User: A loop methionine on my target, a YopX domain-containing protein from Calditrichota, is ringed by aromatic side chains from a 91-residue minibinder.

Target: MKHTFLYQEGVWKANGIFSDENRQDIEVNGQMDIRHVKNSWIAESFLEMQLKEPVQIMNRYQIDVPETEQPFLSWTALNMALGPTKGHFVVVGDTIFSLFQTSDGQRGSESFRKIDDQHYHNKGFLIENDKVVSCWEIGWKKNNAE

Starting binder: DVFEVIRRVMKAFRYRWREFLRVFDENGVSEEDAEEAFLIFWGYYRRFAAAANRWYARGGSGDEEVIEELREIREEMVEEAARIMRRFSRR

A model of the two together, with the target as the first chain:
């Protein structure tokens, strides 16, 4: 399966739902800007929580990508809500899986499932002490997609 | 009001976030050093979030107290962010 999300430079728009441990579903929208540099992919993003006063949470991934193919991609990120995070992307068929941890000891996972070259469906969650503390379902759509 | 103060503090965090990324990129700051600096900045964000959540949990009572707390967090964060950026911007 050829992937486009992360694997191609470009801008993706996000729309979806974020839920916290209090079971409040919050609409989110946002953007991720992906660029490729020598041996790294940089993904800069924000998600805007649609609260009474909208709140943006910024994130920046640095994904280590050697010039040759890799069975998985290691990454680090600076996330305004979660702090420093680190993890791996693993491709399985039509899905990019991520396993990661935060500096506060939370662990999480997410998937980016390819719908087509311009659309991915993202689901994820965080766990701390055997409890789900948040989860999300986000649709990513590539700008300039036809 | 408290919502206005929250909005202004969030704006300060967004501005400093962008400044950190720019300084890190322009000065070739290692991932380890960037993470260390970010942890300090992120500590202020956690304090801000906690203060806002406590105000919200109280049904929005205690406006003057929380406004003062939020302003103090912002002032401390801005000062510390400036010190961090000066450290990494040396030439």
């Amino acid at each position: 399966m050829k992937h486009t999300f992360l694997y191609q430079e470009g801008v993706w728009k996000a729309n979806g739902i974020f839920s916290d441990e209090n079971r409040q579903d919050i609409e989110v929208n946002g953007q991720m800007d992906i660029r490729h540099v020598k041996n790294s992919w940089i993904a800069e993003s924000f998600l805007e929580m649609q609260l009474k006063e909208p709140v943006q949470i910024m994130n920046r991934y640095q994904i280590d990508v050697p010039e040759t193919e890799q069975p998985f991609l290691s990454w680090t990120a600076l996330n305004m809500a979660l702090g420093p995070t680190k993890g791996h992307f693993v491709v399985v068929g039509d899905t990019i899986f991520s396993l990661f941890q935060t500096s506060d000891g939370q662990r999480g996972s997410e998937s980016f499932r390819k719908i087509d070259d311009q659309h991915y469906h993202n689901k994820g969650f965080l766990i701390e002490n055997d409890k789900v503390v948040s989860c999300w379902e986000i649709g990513w759509k590539k700008n300039n997609a036809e | 009001d408290v919502f206005e103060v929250i909005r202004r503090v969030m704006k300060a965090f967004r501005y400093r976030w962008r400044e950190f990324l720019r300084v890190f990129d322009e000065n070739g700051v290692s991932e380890e050093d960037a993470e260390e600096a970010f942890l300090i900045f992120w500590g202020y964000y956690r304090r801000f979030a906690a203060a806002a959540n406590r105000w919200y949990a109280r049904g929005g009572s205690g406006d003057e107290e929380v406004i003062e707390e939020l302003r103090e967090i912002r002032e401390e964060m801005v000062e510390e962010a400036a010190r961090i950026m000066r450290r990494f911007s040396r030439r």

How do they fit together?

Expert: Every structure and outcome here is predicted, and none is measured. That methionine is the target's Met80, contacted by the binder's Phe13, Trp17 and Tyr45. Binder helix 1 runs along the target from Lys52 to Arg60, while helix 2 covers the stretch from Leu78 to Pro84. Each mutant is made from the running best and compared with it, beginning with the starting design.

User: Tell me plainly whether F38I helps or harms binding.

Expert: It harms predicted binding. Phe38, on binder helix 2, rests against the target's Leu78, Asn79, Gly83 and Pro84. Isoleucine may cover too little of that patch in this design, but the mutant cannot be placed reliably enough to tell.

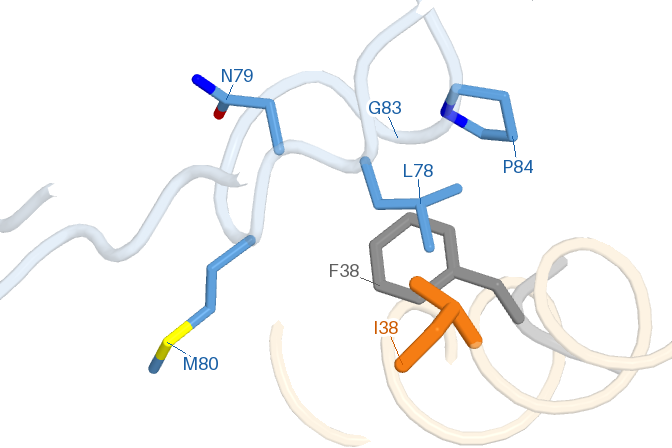
F38I near the target's Leu78, Met80 and Pro84, with the old side chain gray, the new one orange and target residues blue. Here and below, any dashes link polar atoms that lie close in one sampled model; the description keeps to bonds found in a majority of the models.

User: Estimate whether L39Q improves, impairs or maintains binding.

Expert: It likely impairs it. The binder's neighboring Leu39 meets the target's Pro84, and with glutamine the modelled complex becomes uncertain. A polar amide is plausibly a poorer partner for proline's hydrocarbon ring.

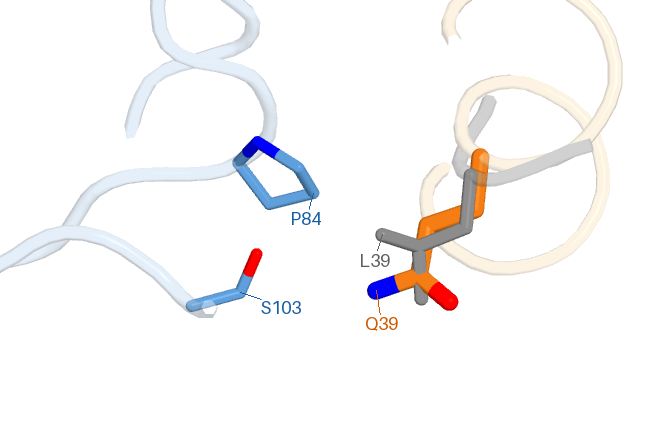
L39Q beside the target's Pro84 and Ser103.

User: What happens to binding in the F13W/E31D/R46A mutant?

Expert: It is predicted to go down. Originally, the binder's Phe13 touches target Met80, Glu31 hydrogen-bonds to target Gln62, and Arg46 forms a salt bridge with target Asp104. The substitutions enlarge the ring, shorten the acid and remove the positive charge. No dependable arrangement emerges, and the blame cannot be divided.

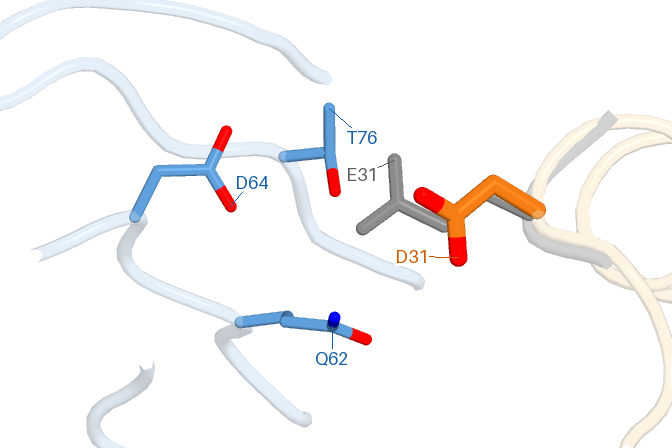
E31D, laid onto the earlier design's pose, near the target's Gln62, Asp64 and Thr76.

User: Is it true that R7Y/F13I/E31A would leave binding unaffected?

Expert: No, predicted binding drops. On the binder, Arg7 only grazes target Glu53. Alanine at 31 avoids having an acid near target Asp64 but cannot keep the hydrogen bond to Gln62, and isoleucine at 13 removes a ring from beside Met80. With the docking unresolved, any of these could matter.

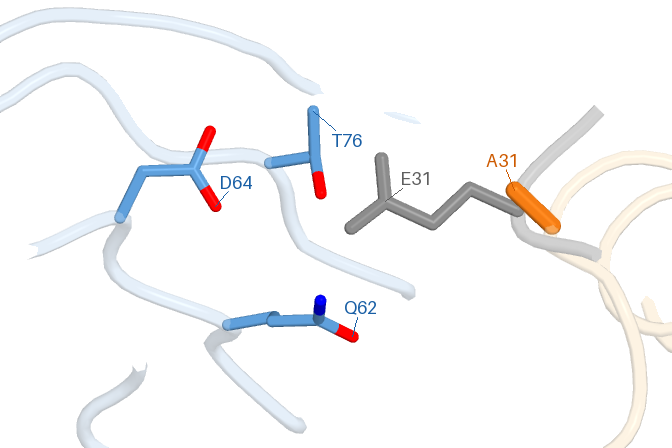
E31A near the target's Gln62, Asp64 and Thr76.

User: What happens to affinity when F38Y is introduced?

Expert: Predicted affinity falls, and the binder's position is in doubt. Tyrosine keeps the ring but adds a hydroxyl, which may be hard to accommodate against the target's Leu78 to Pro84 stretch. In this background, both a smaller and a more polar side chain fare worse than phenylalanine.

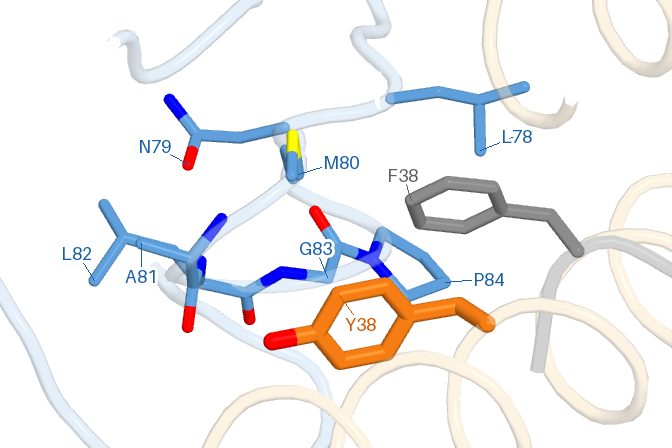
F38Y against the target's Leu78 to Pro84 stretch.

User: Predict the direction in which E35R shifts affinity.

Expert: Downward; affinity likely drops. Glu35, on binder helix 2, leans on the target's Pro84. Arginine reverses the charge and adds length, and no convincing complex results. The proline contact alone does not explain the loss.

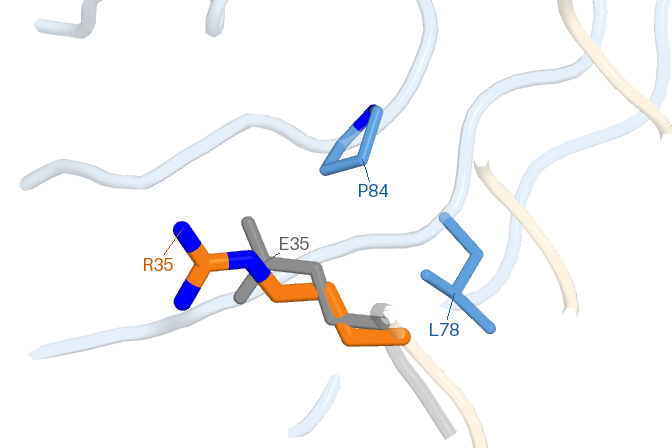
E35R near the target's Leu78 and Pro84.

User: Does F3Y/R7L/R46K help or harm?

Expert: It harms binding, as modelled. The binder's Phe3, against target Lys52 and Glu53, gains a hydroxyl, and Arg7 loses its charge near Glu53. Lysine at 46 keeps a positive charge for target Asp104 but has less reach. The mutant's placement is unreliable, and no single cause stands out.

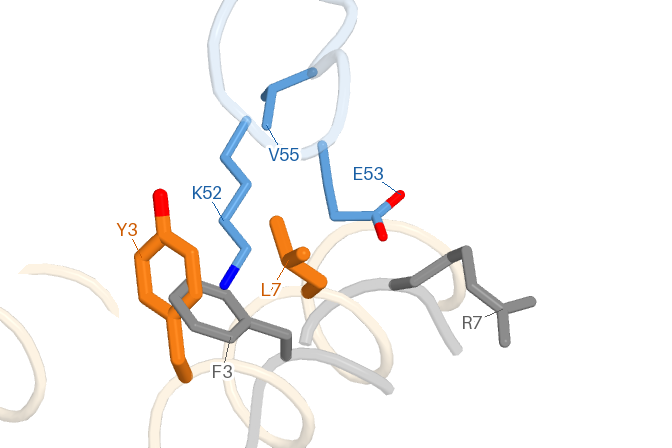
F3Y and R7L near the target's Lys52, Glu53 and Val55.

User: Would L21R improve, impair or maintain binding?

Expert: It likely impairs it. Leu21, on binder helix 1, lies against the target's Arg60. A second arginine there would bring like charges together, which may be why the model finds no clear fit.

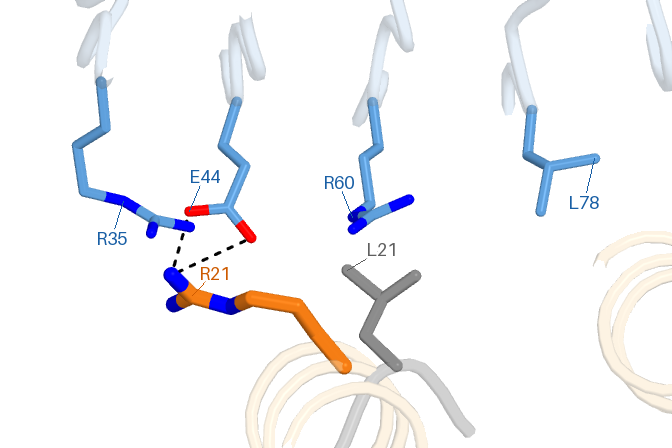
L21R among the target's Arg35, Glu44, Arg60 and Leu78.

User: What happens to binding in the R7F mutant?

Expert: It likely goes down, with no trustworthy docking. The binder's Arg7 makes only slight contact with target Glu53, but opposite charges attract without close packing. Losing that attraction could explain this result and would fit the earlier mutants carrying tyrosine or leucine here.

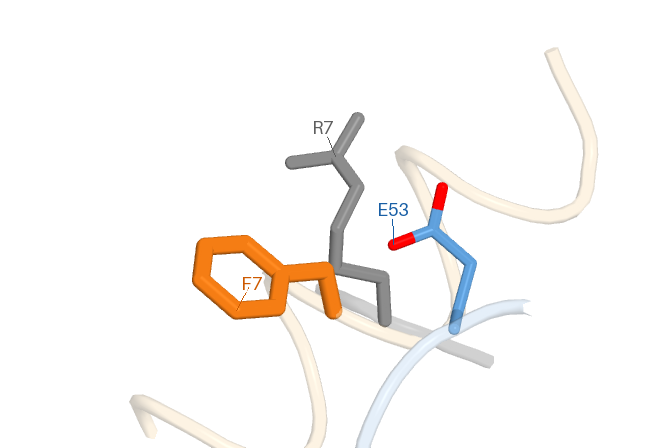
R7F beside the target's Glu53.

User: Would R46A alone leave binding unaffected?

Expert: No, binding is expected to drop, and the complex is again poorly defined. Alanine cannot form the salt bridge from binder helix 2 to target Asp104, which suggests that this pairing helps hold the starting design in place.

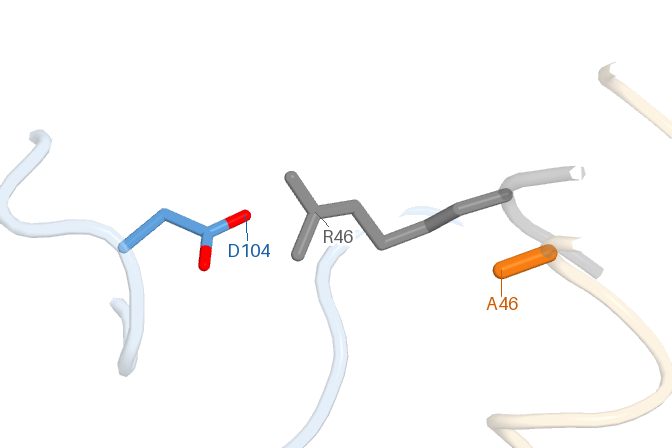
R46A near the target's Asp104.

User: What happens to affinity with A34Q?

Expert: Predicted affinity rises greatly. Ala34, on binder helix 2, has no consistent target contact, whereas glutamine just reaches the target's Arg60 and Leu78. The binder's Trp17 now touches Arg60 and trades its packing against Leu78 for a hydrogen bond to that residue's backbone. Binder Arg14 reaches target Met80, although Trp42 loses its backbone hydrogen bond there.

Glutamine's own contacts seem too light for such a gain, so it may work by reseating the interface. This mutant becomes the running best.

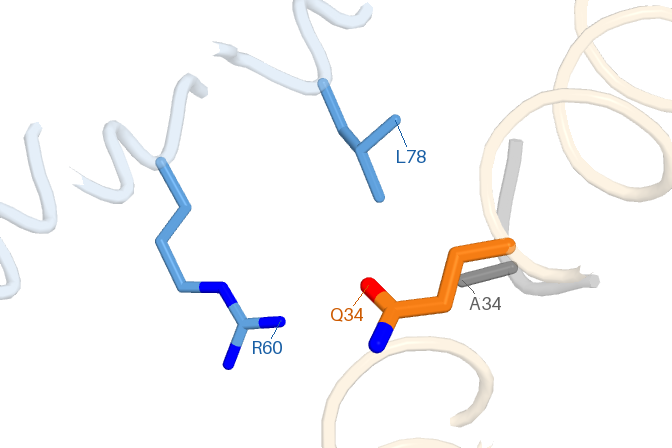
A34Q near the target's Arg60 and Leu78.

User: In which direction does F3I/M10K/E35R shift affinity?

Expert: Downward, and steeply, in the prediction. Isoleucine at binder position 3 only brushes target Glu53. Lysine at 10 gives up methionine's hydrophobic contact with target Val55 for a hydrogen bond to the Pro54 backbone. Arginine at 35 still meets target Pro84 but loses the salt bridge that glutamate makes with target Lys86 in the running best. Binder Trp17 also loses its hydrogen bond to Leu78. These losses may add up, but their shares are unknown.

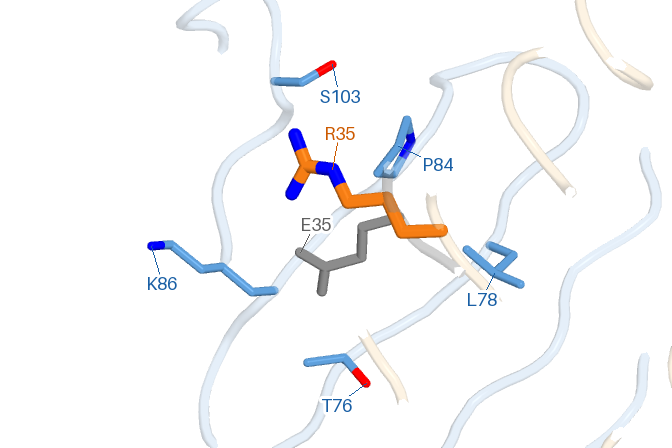
E35R near the target's Leu78, Pro84 and Lys86.

User: Tell me plainly whether W17Y helps or harms.

Expert: It helps predicted binding greatly. Trp17, on binder helix 1, contacts the target's Met58, Asn59, Arg60 and Met80 and hydrogen-bonds to the Leu78 backbone. Tyrosine nestles against Met58, Asn59, Leu78 and Met80, and bonds to the backbones of both Arg60 and Leu78. Its hydroxyl can donate and accept, while tryptophan's ring NH only donates, which probably lets it bridge these strands.

The binder's Gln34 also gains a hydrogen bond to Arg60, and Arg18 settles against Met58. W17Y joins A34Q in the running best.

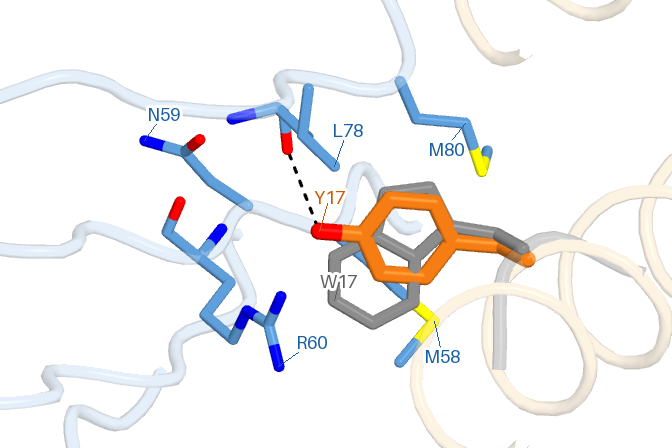
W17Y among the target's Met58, Asn59, Arg60, Leu78 and Met80.

User: Estimate whether F13P improves, impairs or maintains binding.

Expert: It likely impairs it severely, leaving no credible complex. The binder's Phe13 now only skims target Met80, so the lost contact seems an insufficient reason. Proline lacks the backbone NH that a helix needs and probably distorts helix 1, which carries Tyr17.

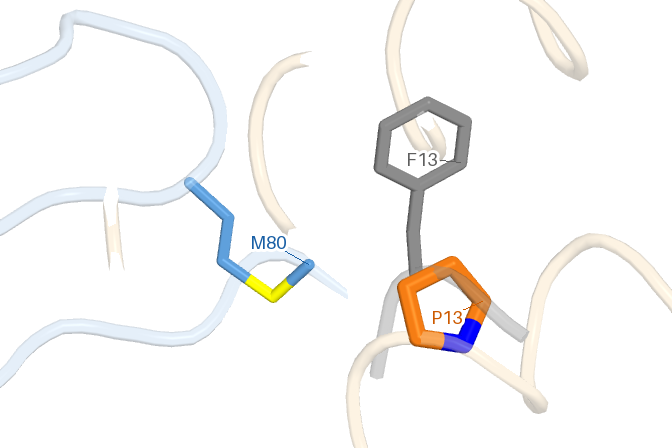
F13P beside the target's Met80.

User: What happens to binding in the F38I/F41L/W42S mutant?

Expert: It likely goes up. On binder helix 2, isoleucine at 38 keeps the target's Leu78 and Gly83 but releases Asn79 and Pro84. Position 41 makes no lasting target contact either way. Trp42 lies against target Leu82, Gly83 and Asp104 and bonds to the Ala81 backbone, whereas serine simply touches Ala81.

Elsewhere, binder Tyr45 gains a hydrogen bond to the target's Gln56 backbone, Met10 reaches Gln56 and Ile6 reaches Glu53, though Gln34 loses its bond to Arg60. Smaller side chains may let the helices settle differently. No substitution can take sole credit, and F38I's loss in the starting design suggests that context matters. All three enter the running best.

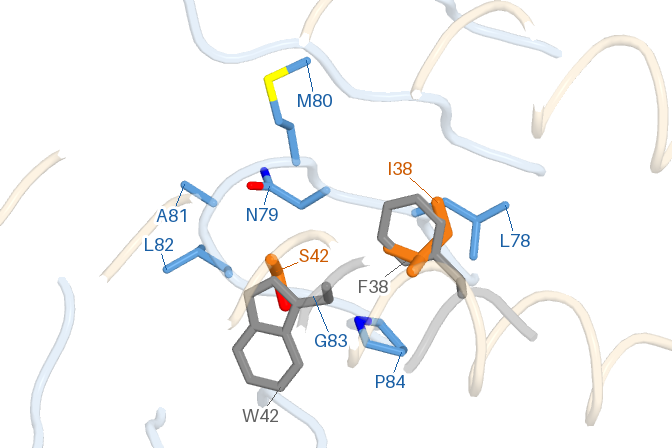
W42S and F38I along the target's Leu78 to Pro84 stretch.

User: Is it true that R18H would leave binding unaffected?

Expert: Yes, predicted binding is essentially unaffected. Arginine and histidine at this helix 1 position both rest against the target's Met58, so the contact appears not to need arginine's charge. The running best keeps Arg18.

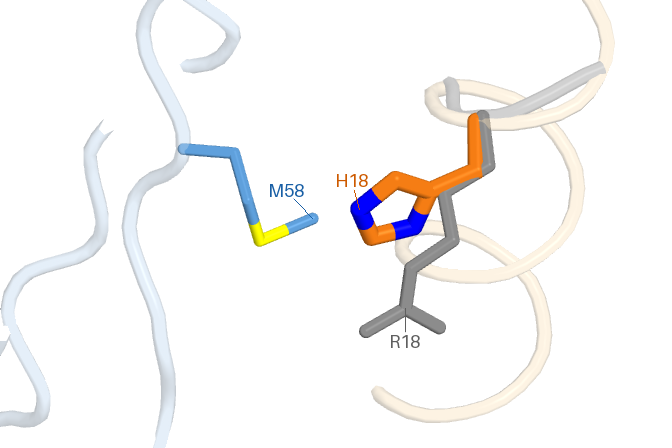
R18H beside the target's Met58.

User: Which design comes out best, and what does this target want?

Expert: The best is W17Y/A34Q/F38I/F41L/W42S, with a confidently modelled interface and far better predicted binding than the start.

Final binder: DVFEVIRRVMKAFRYRYREFLRVFDENGVSEEDQEEAILILSGYYRRFAAAANRWYARGGSGDEEVIEELREIREEMVEEAARIMRRFSRR

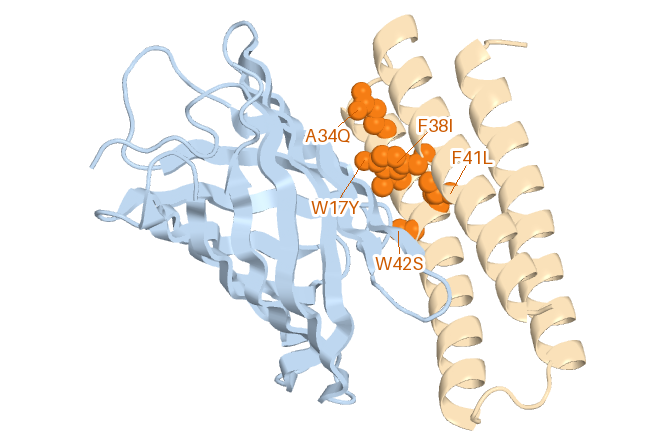
The final complex, with the target pale blue, the binder pale orange and the side chains that differ from the start as orange spheres.

The predictions favor tyrosine at binder position 17, touching the target's Met58 and Met80 and bonding to the backbones of Arg60 and Leu78, together with glutamine at 34. Nonpolar surfaces carry much of the rest: binder Phe3 against target Lys52 and Glu53, Met10 and Phe48 against Val55, Leu21 against Arg60, Leu39 against Pro84, and Tyr45 against Ile57 and Met80. Smaller residues at 38, 41 and 42 are favored as a set, while 18 accepts arginine or histidine.

Around the edges, the final model pairs binder Arg7 with target Glu53 and Asp25 with Arg60, while Arg46 now bonds to the Ala81 backbone. In the backgrounds tried, the predictions disfavor proline at 13 within helix 1, arginine at 21 or 35, glutamine at 39, tyrosine or an unaccompanied isoleucine at 38, and nonpolar replacements for Arg7 or Arg46.